# Fitting an antibody to a PilZ domain

How does an antibody grip a surface where oily side chains sit among charges? Our site, on a PilZ domain-containing protein from Nitrospiraceae, mixes phenylalanine, valine and proline with acidic and polar residues. Covering nonpolar atoms generally pays, but stripping water from a charge has a cost unless the binder supplies a partner.

Target sequence: MAPDTPTSKPSARDRRAYFRVNTVLPISIQAETDTTEGEFIEKSVNISGGGMSVTVNVAYRPDDVLSITLILPDQVTFKTYAEVLWLDPLPYHAGTYRLHARFVRMNTQNQELLIRHILGFQRSRLENHYSA

Starting antibody Fv: VH: QVQLQQSDAELVKPGASVKISCKASGYDVTKLALHWVKQKPEQGLEWIGYIRLGKGKTKYNEKFKGKATLTADKSSSTAYMQLNSLTSEDSAVYFCKMMVRYYWGQGTTLTVSS VL: DIVMTQSQKFMSTSLGNRVSVTCKASQNVDLMFAWFQQKPGQSPKTLIYSIYSRYSGVPDRFTGSGSGTDFTLTINNVQSEDLAEYFCQQSESDPITFGGGTKLEIK

All structures and outcomes here are model predictions, not experimental results. H: and L: mark the antibody's heavy and light chains, residues without a prefix belong to the target, and numbering is sequential along each chain. Each trial is compared with the reference, the best design so far.

At the start, the heavy chain's loops gather around P26 and the stretch from E37 to E42. The light chain covers N22 to V24 and reaches a helix at R125 and N128.

## Trial 1: H:M99K

If we introduce H:M99K, predicted binding becomes far looser, and the reference stays. This CDR-H3 methionine lies against P26, F40, I41 and E42. The lysine variant cannot be placed reliably, but burying a charge among nonpolar groups is a plausible cost, even with E42 nearby.

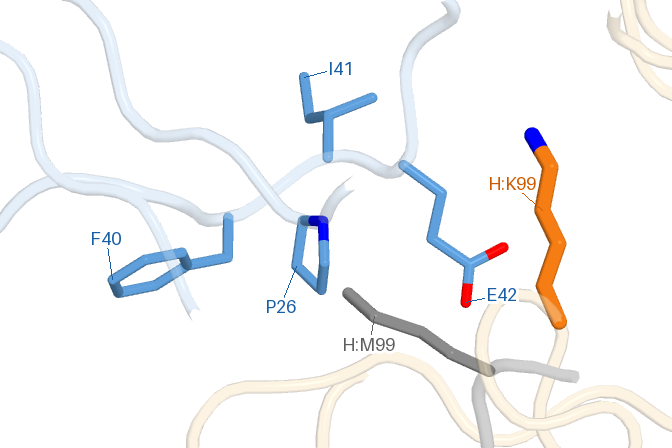
H:M99K near P26, F40, I41 and E42, with the old side chain gray, the new one orange and target residues blue. Dashes in these pictures mark polar contacts in a single prediction; the text goes by what most predictions agree on, which may be fewer bonds.

## Trial 2: L:M32S

With L:M32S, the modelled hold on the target loosens sharply, so we discard it. The CDR-L1 methionine reaches V24 and E42. There is no dependable structure of the variant, though serine is probably too short and polar to cover V24.

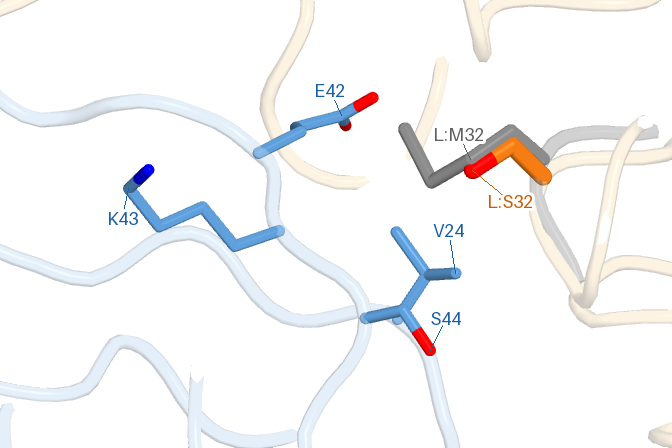
L:M32S beside V24, E42, K43 and S44.

## Trial 3: L:L31M + L:Y52F

The pair L:L31M + L:Y52F is unfavorable for predicted binding and is dropped. In the reference, L:L31 rests on N22 and T23, while L:Y52 in CDR-L2 meets R125 and N128. Both substitutions look mild, one trading a branched side chain for a flexible one and the other removing a hydroxyl. The new pose is uncertain, leaving the loss unexplained.

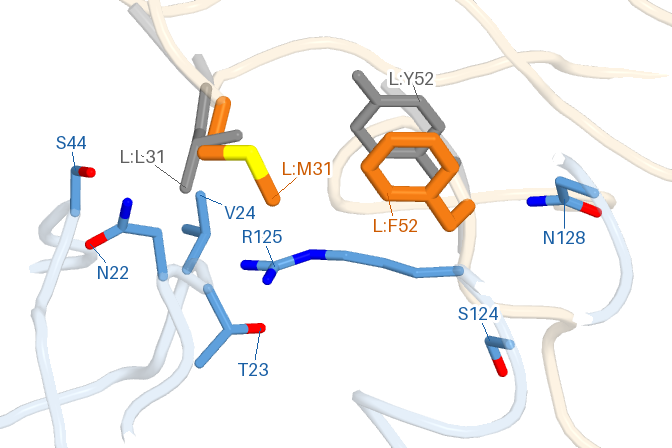
L:L31M + L:Y52F with N22, T23, R125 and N128.

## Trial 4: H:D28P

Next is H:D28P. Predicted affinity improves, making this the reference. The CDR-H1 aspartate only grazes F40 and T77, whereas proline settles against F40. A nonpolar ring likely suits that aromatic neighbor better than a carboxylate, and may stiffen the loop. CDR-H3 also shifts: H:V100 meets P26 and H:R101 hydrogen-bonds to Q75, while H:M99 loses much of its packing.

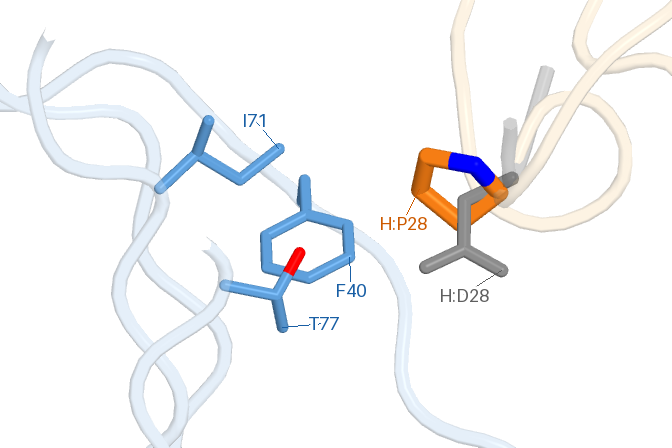
H:D28P near F40, I71 and T77.

## Trial 5: H:M99N + H:R101T

If we make H:M99N + H:R101T, we see looser computed binding and keep the reference. Both new CDR-H3 residues engage E42, asparagine by packing and threonine through hydrogen bonds, but the arginine's contact with Q75 disappears. The new bonds may not repay that loss and the cost of taking water from E42.

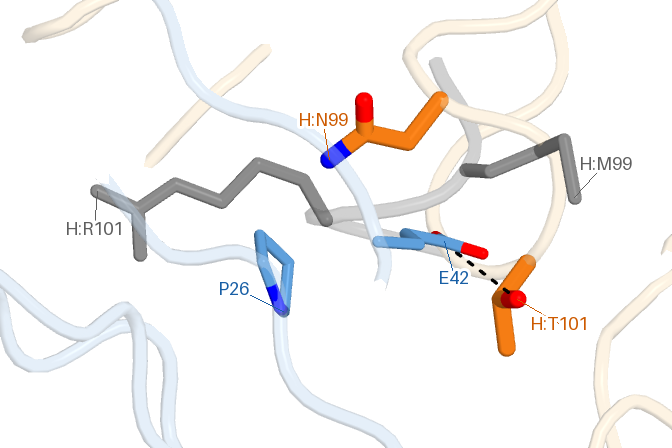
H:M99N + H:R101T near P26 and E42, with the old binder overlaid on the new pose.

## Trial 6: H:K31R

With H:K31R, the predicted hold tightens, and we carry it forward. Arginine preserves this CDR-H1 position's packing against E37 and F40, along with its backbone hydrogen bond to F40. It adds hydrogen bonds to S28 and the G38 backbone. Its broad guanidinium group can bridge acceptors more readily than lysine, which probably outweighs the bonds H:K55 loses to E37 and E39.

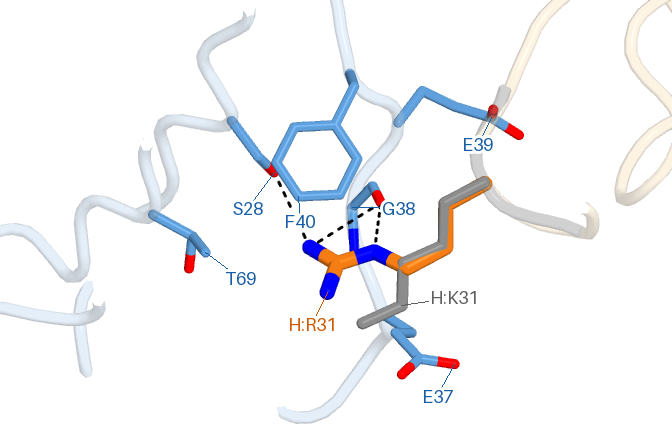
H:K31R among S28, E37, G38 and F40.

## Trial 7: H:R52Y + L:M32F

The computed effect of H:R52Y + L:M32F is favorable, and both join the reference. In CDR-H2, tyrosine gives up the salt bridge to E39 but still lies against it and bonds to the F40 backbone. The light chain's phenylalanine keeps V24 and exchanges E42 for K43 and S44. Rigid rings may fit these surfaces better than flexible chains, though neither substitution can be credited alone.

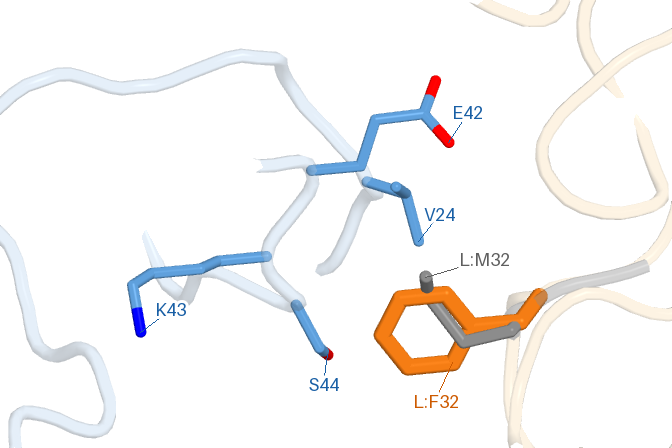
L:M32F beside V24, E42, K43 and S44.

## Trial 8: H:P28L + L:S91H

After H:P28L + L:S91H, predicted affinity is about the same, so the reference stands. Leucine retains F40 but lacks the contact that proline by now makes with I71. In CDR-L3, histidine remains as marginal to the interface as serine. Nonpolar contact with F40 may matter more at H:28 than proline's particular shape.

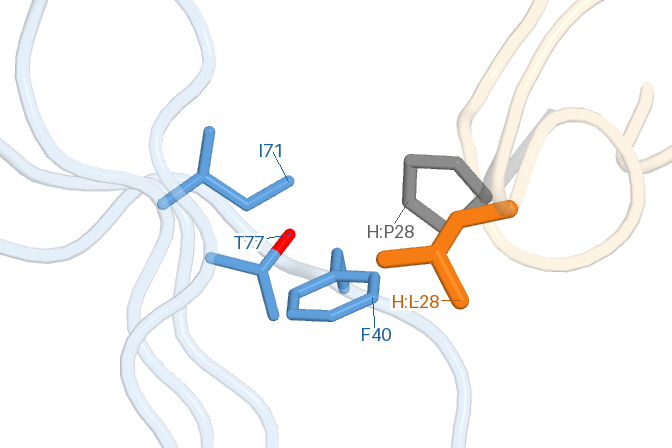
H:P28L near F40, I71 and T77.

## Trial 9: H:K55S

If we introduce H:K55S, modelled binding stays steady, and the lysine remains. This CDR-H2 residue only brushes E37 and E39, while serine hydrogen-bonds to E39. That bond may simply replace one to water, for little net gain.

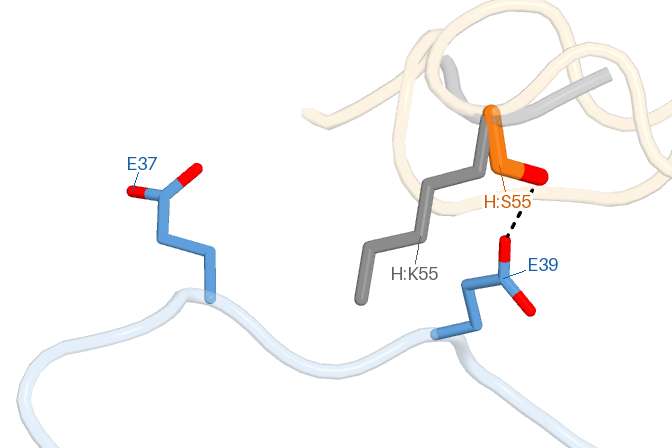
H:K55S with E37 and E39.

## Trial 10: H:K57R + L:Y52D

With H:K57R + L:Y52D, the predicted hold is essentially unchanged, and neither is kept. The CDR-H2 arginine forms a salt bridge with E39. Aspartate loses tyrosine's contacts with R125 and N128 and makes a backbone hydrogen bond to S124. A gain and a loss could be cancelling, or both could be minor.

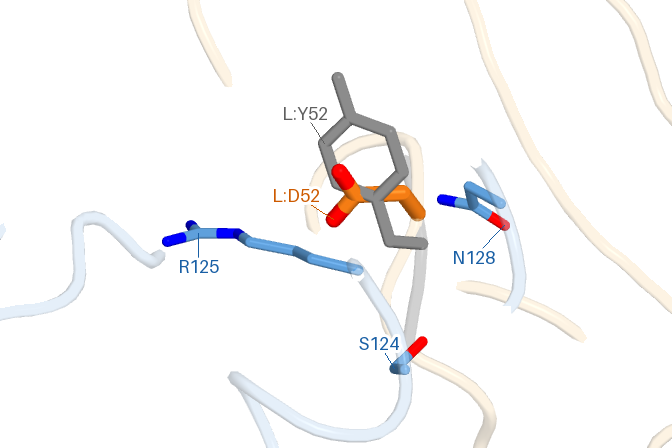
L:Y52D beside S124, R125 and N128.

## Trial 11: H:R31W + L:Y52N

The combination H:R31W + L:Y52N is unfavorable for computed binding and is set aside. Tryptophan spreads over S28, E37, G38, F40 and T69 and keeps the backbone bond, but loses arginine's hydrogen bonds to S28 and G38. H:P28 also slips off F40, and the light chain's asparagine hardly reaches the helix. Broader packing apparently cannot offset these losses, although either substitution could be responsible.

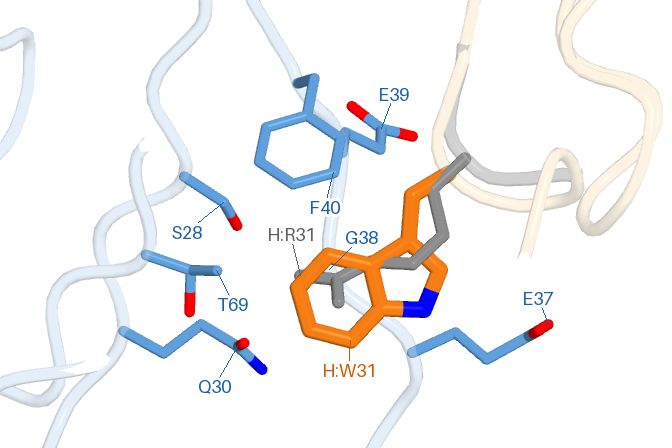
H:R31W among S28, E37, G38, F40 and T69.

## Trial 12: H:V100G + H:R101P

Now comes H:V100G + H:R101P. Predicted affinity improves, and this becomes the reference. H:R101, by this point lying along V24 to P26, gives way to a proline that nestles against I71, P73 and Q75, with a backbone hydrogen bond to Q75. Glycine, like valine, makes little contact, but its flexibility may help CDR-H3 accommodate proline. L:Y49 and L:S56 also gain contacts with P73 and D74, respectively.

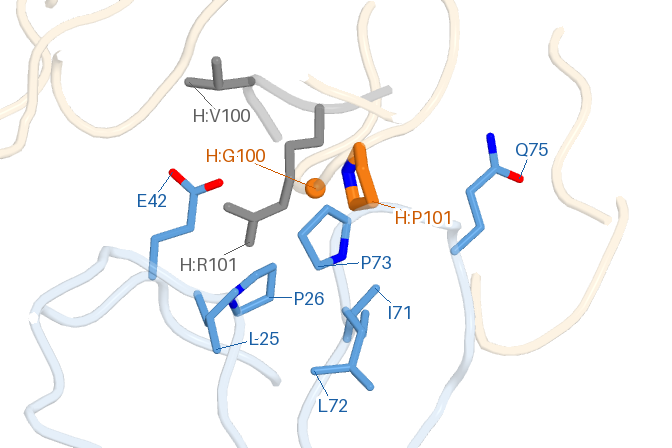
H:V100G + H:R101P with P26, I71, P73 and Q75.

## Trial 13: H:K55S + L:Y52S

If we combine H:K55S + L:Y52S, predicted binding holds level, leaving the reference in place. H:S55 again bonds to E39, while L:S52 trades tyrosine's helix packing for a backbone hydrogen bond to N128. Since H:K55S alone is neutral on an earlier reference, the ring at L:52 seems dispensable here.

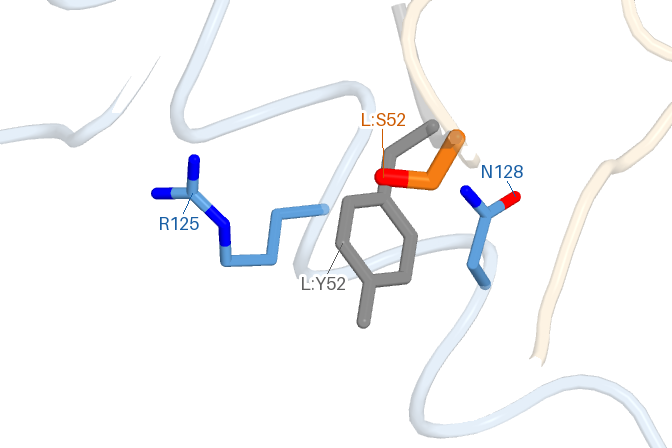
L:Y52S beside R125 and N128.

## Trial 14: H:L32A

With H:L32A, the modelled hold loosens, so leucine stays. It presses on F40 from CDR-H1, and alanine scarcely reaches that far. Other contacts rearrange, with H:P101 losing I71, but reduced coverage of F40 is the simplest explanation.

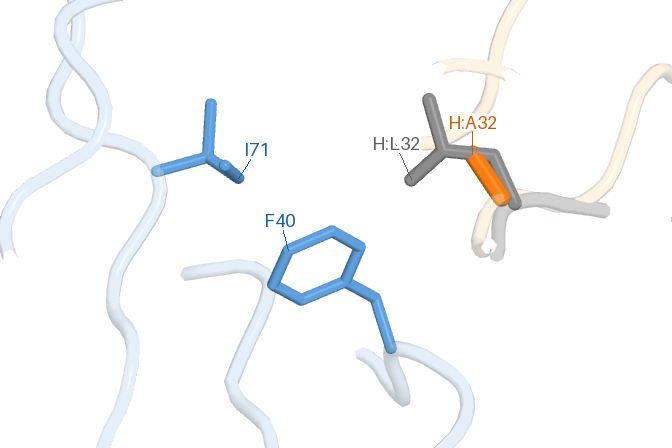
H:L32A near F40 and I71.

## Trial 15: H:Y103R

The substitution H:Y103R is neutral for predicted binding and is not adopted. Neither residue makes lasting contact with the target from this end of CDR-H3, which probably explains why such different chemistry is tolerated.

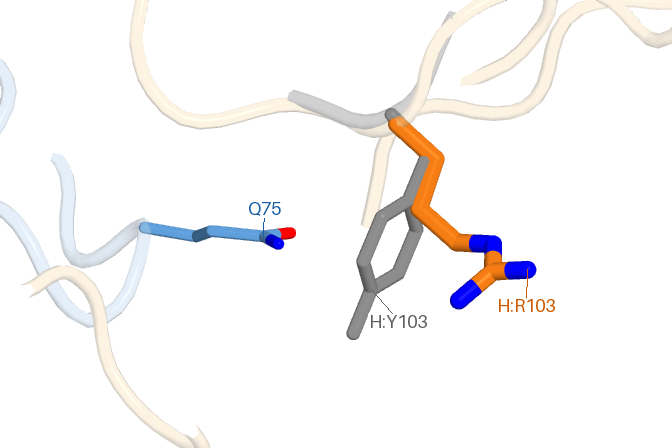
H:Y103R shown with Q75.

## The final design

The best design comes from trial 12 and carries H:D28P + H:K31R + H:R52Y + H:V100G + H:R101P + L:M32F. It is predicted to bind far better than the start, and its interface is modelled with confidence.

Final sequence: VH: QVQLQQSDAELVKPGASVKISCKASGYPVTRLALHWVKQKPEQGLEWIGYIYLGKGKTKYNEKFKGKATLTADKSSSTAYMQLNSLTSEDSAVYFCKMMGPYYWGQGTTLTVSS VL: DIVMTQSQKFMSTSLGNRVSVTCKASQNVDLFFAWFQQKPGQSPKTLIYSIYSRYSGVPDRFTGSGSGTDFTLTINNVQSEDLAEYFCQQSESDPITFGGGTKLEIK

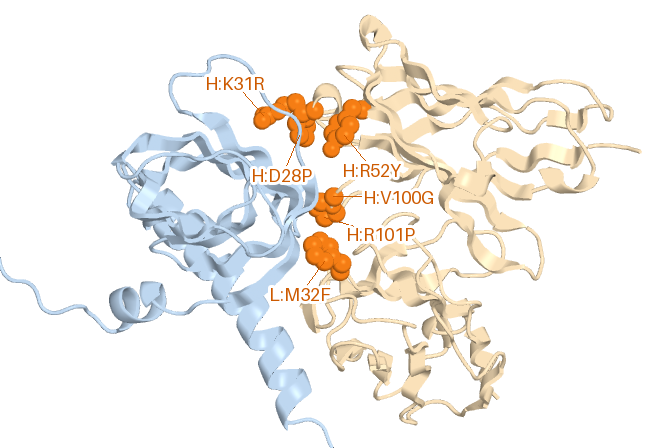
The final complex, with the target pale blue, the binder pale orange and side chains that differ from the start as orange spheres.

## What this target wants

The predictions favor nonpolar cover for F40: proline or perhaps leucine at H:28, leucine at H:32 and methionine at H:99. Around it they favor hydrogen-bond donors, with arginine at H:31 reaching S28 and the G38 backbone.

Two further features are favored as pairs. Tyrosine at H:52 and phenylalanine at L:32 bring aromatic side chains to E39 and V24, while glycine and proline at H:100 and H:101 seat CDR-H3 against I71, P73 and Q75.

The models argue against shrinking H:32 or L:32, placing lysine at H:99, or combining asparagine there with threonine at H:101. Tryptophan at H:31 is also suspect, though never tested alone. Extra polar contacts with E39 bring no clear predicted gain, so covering the nonpolar patches looks more useful than pairing every charge.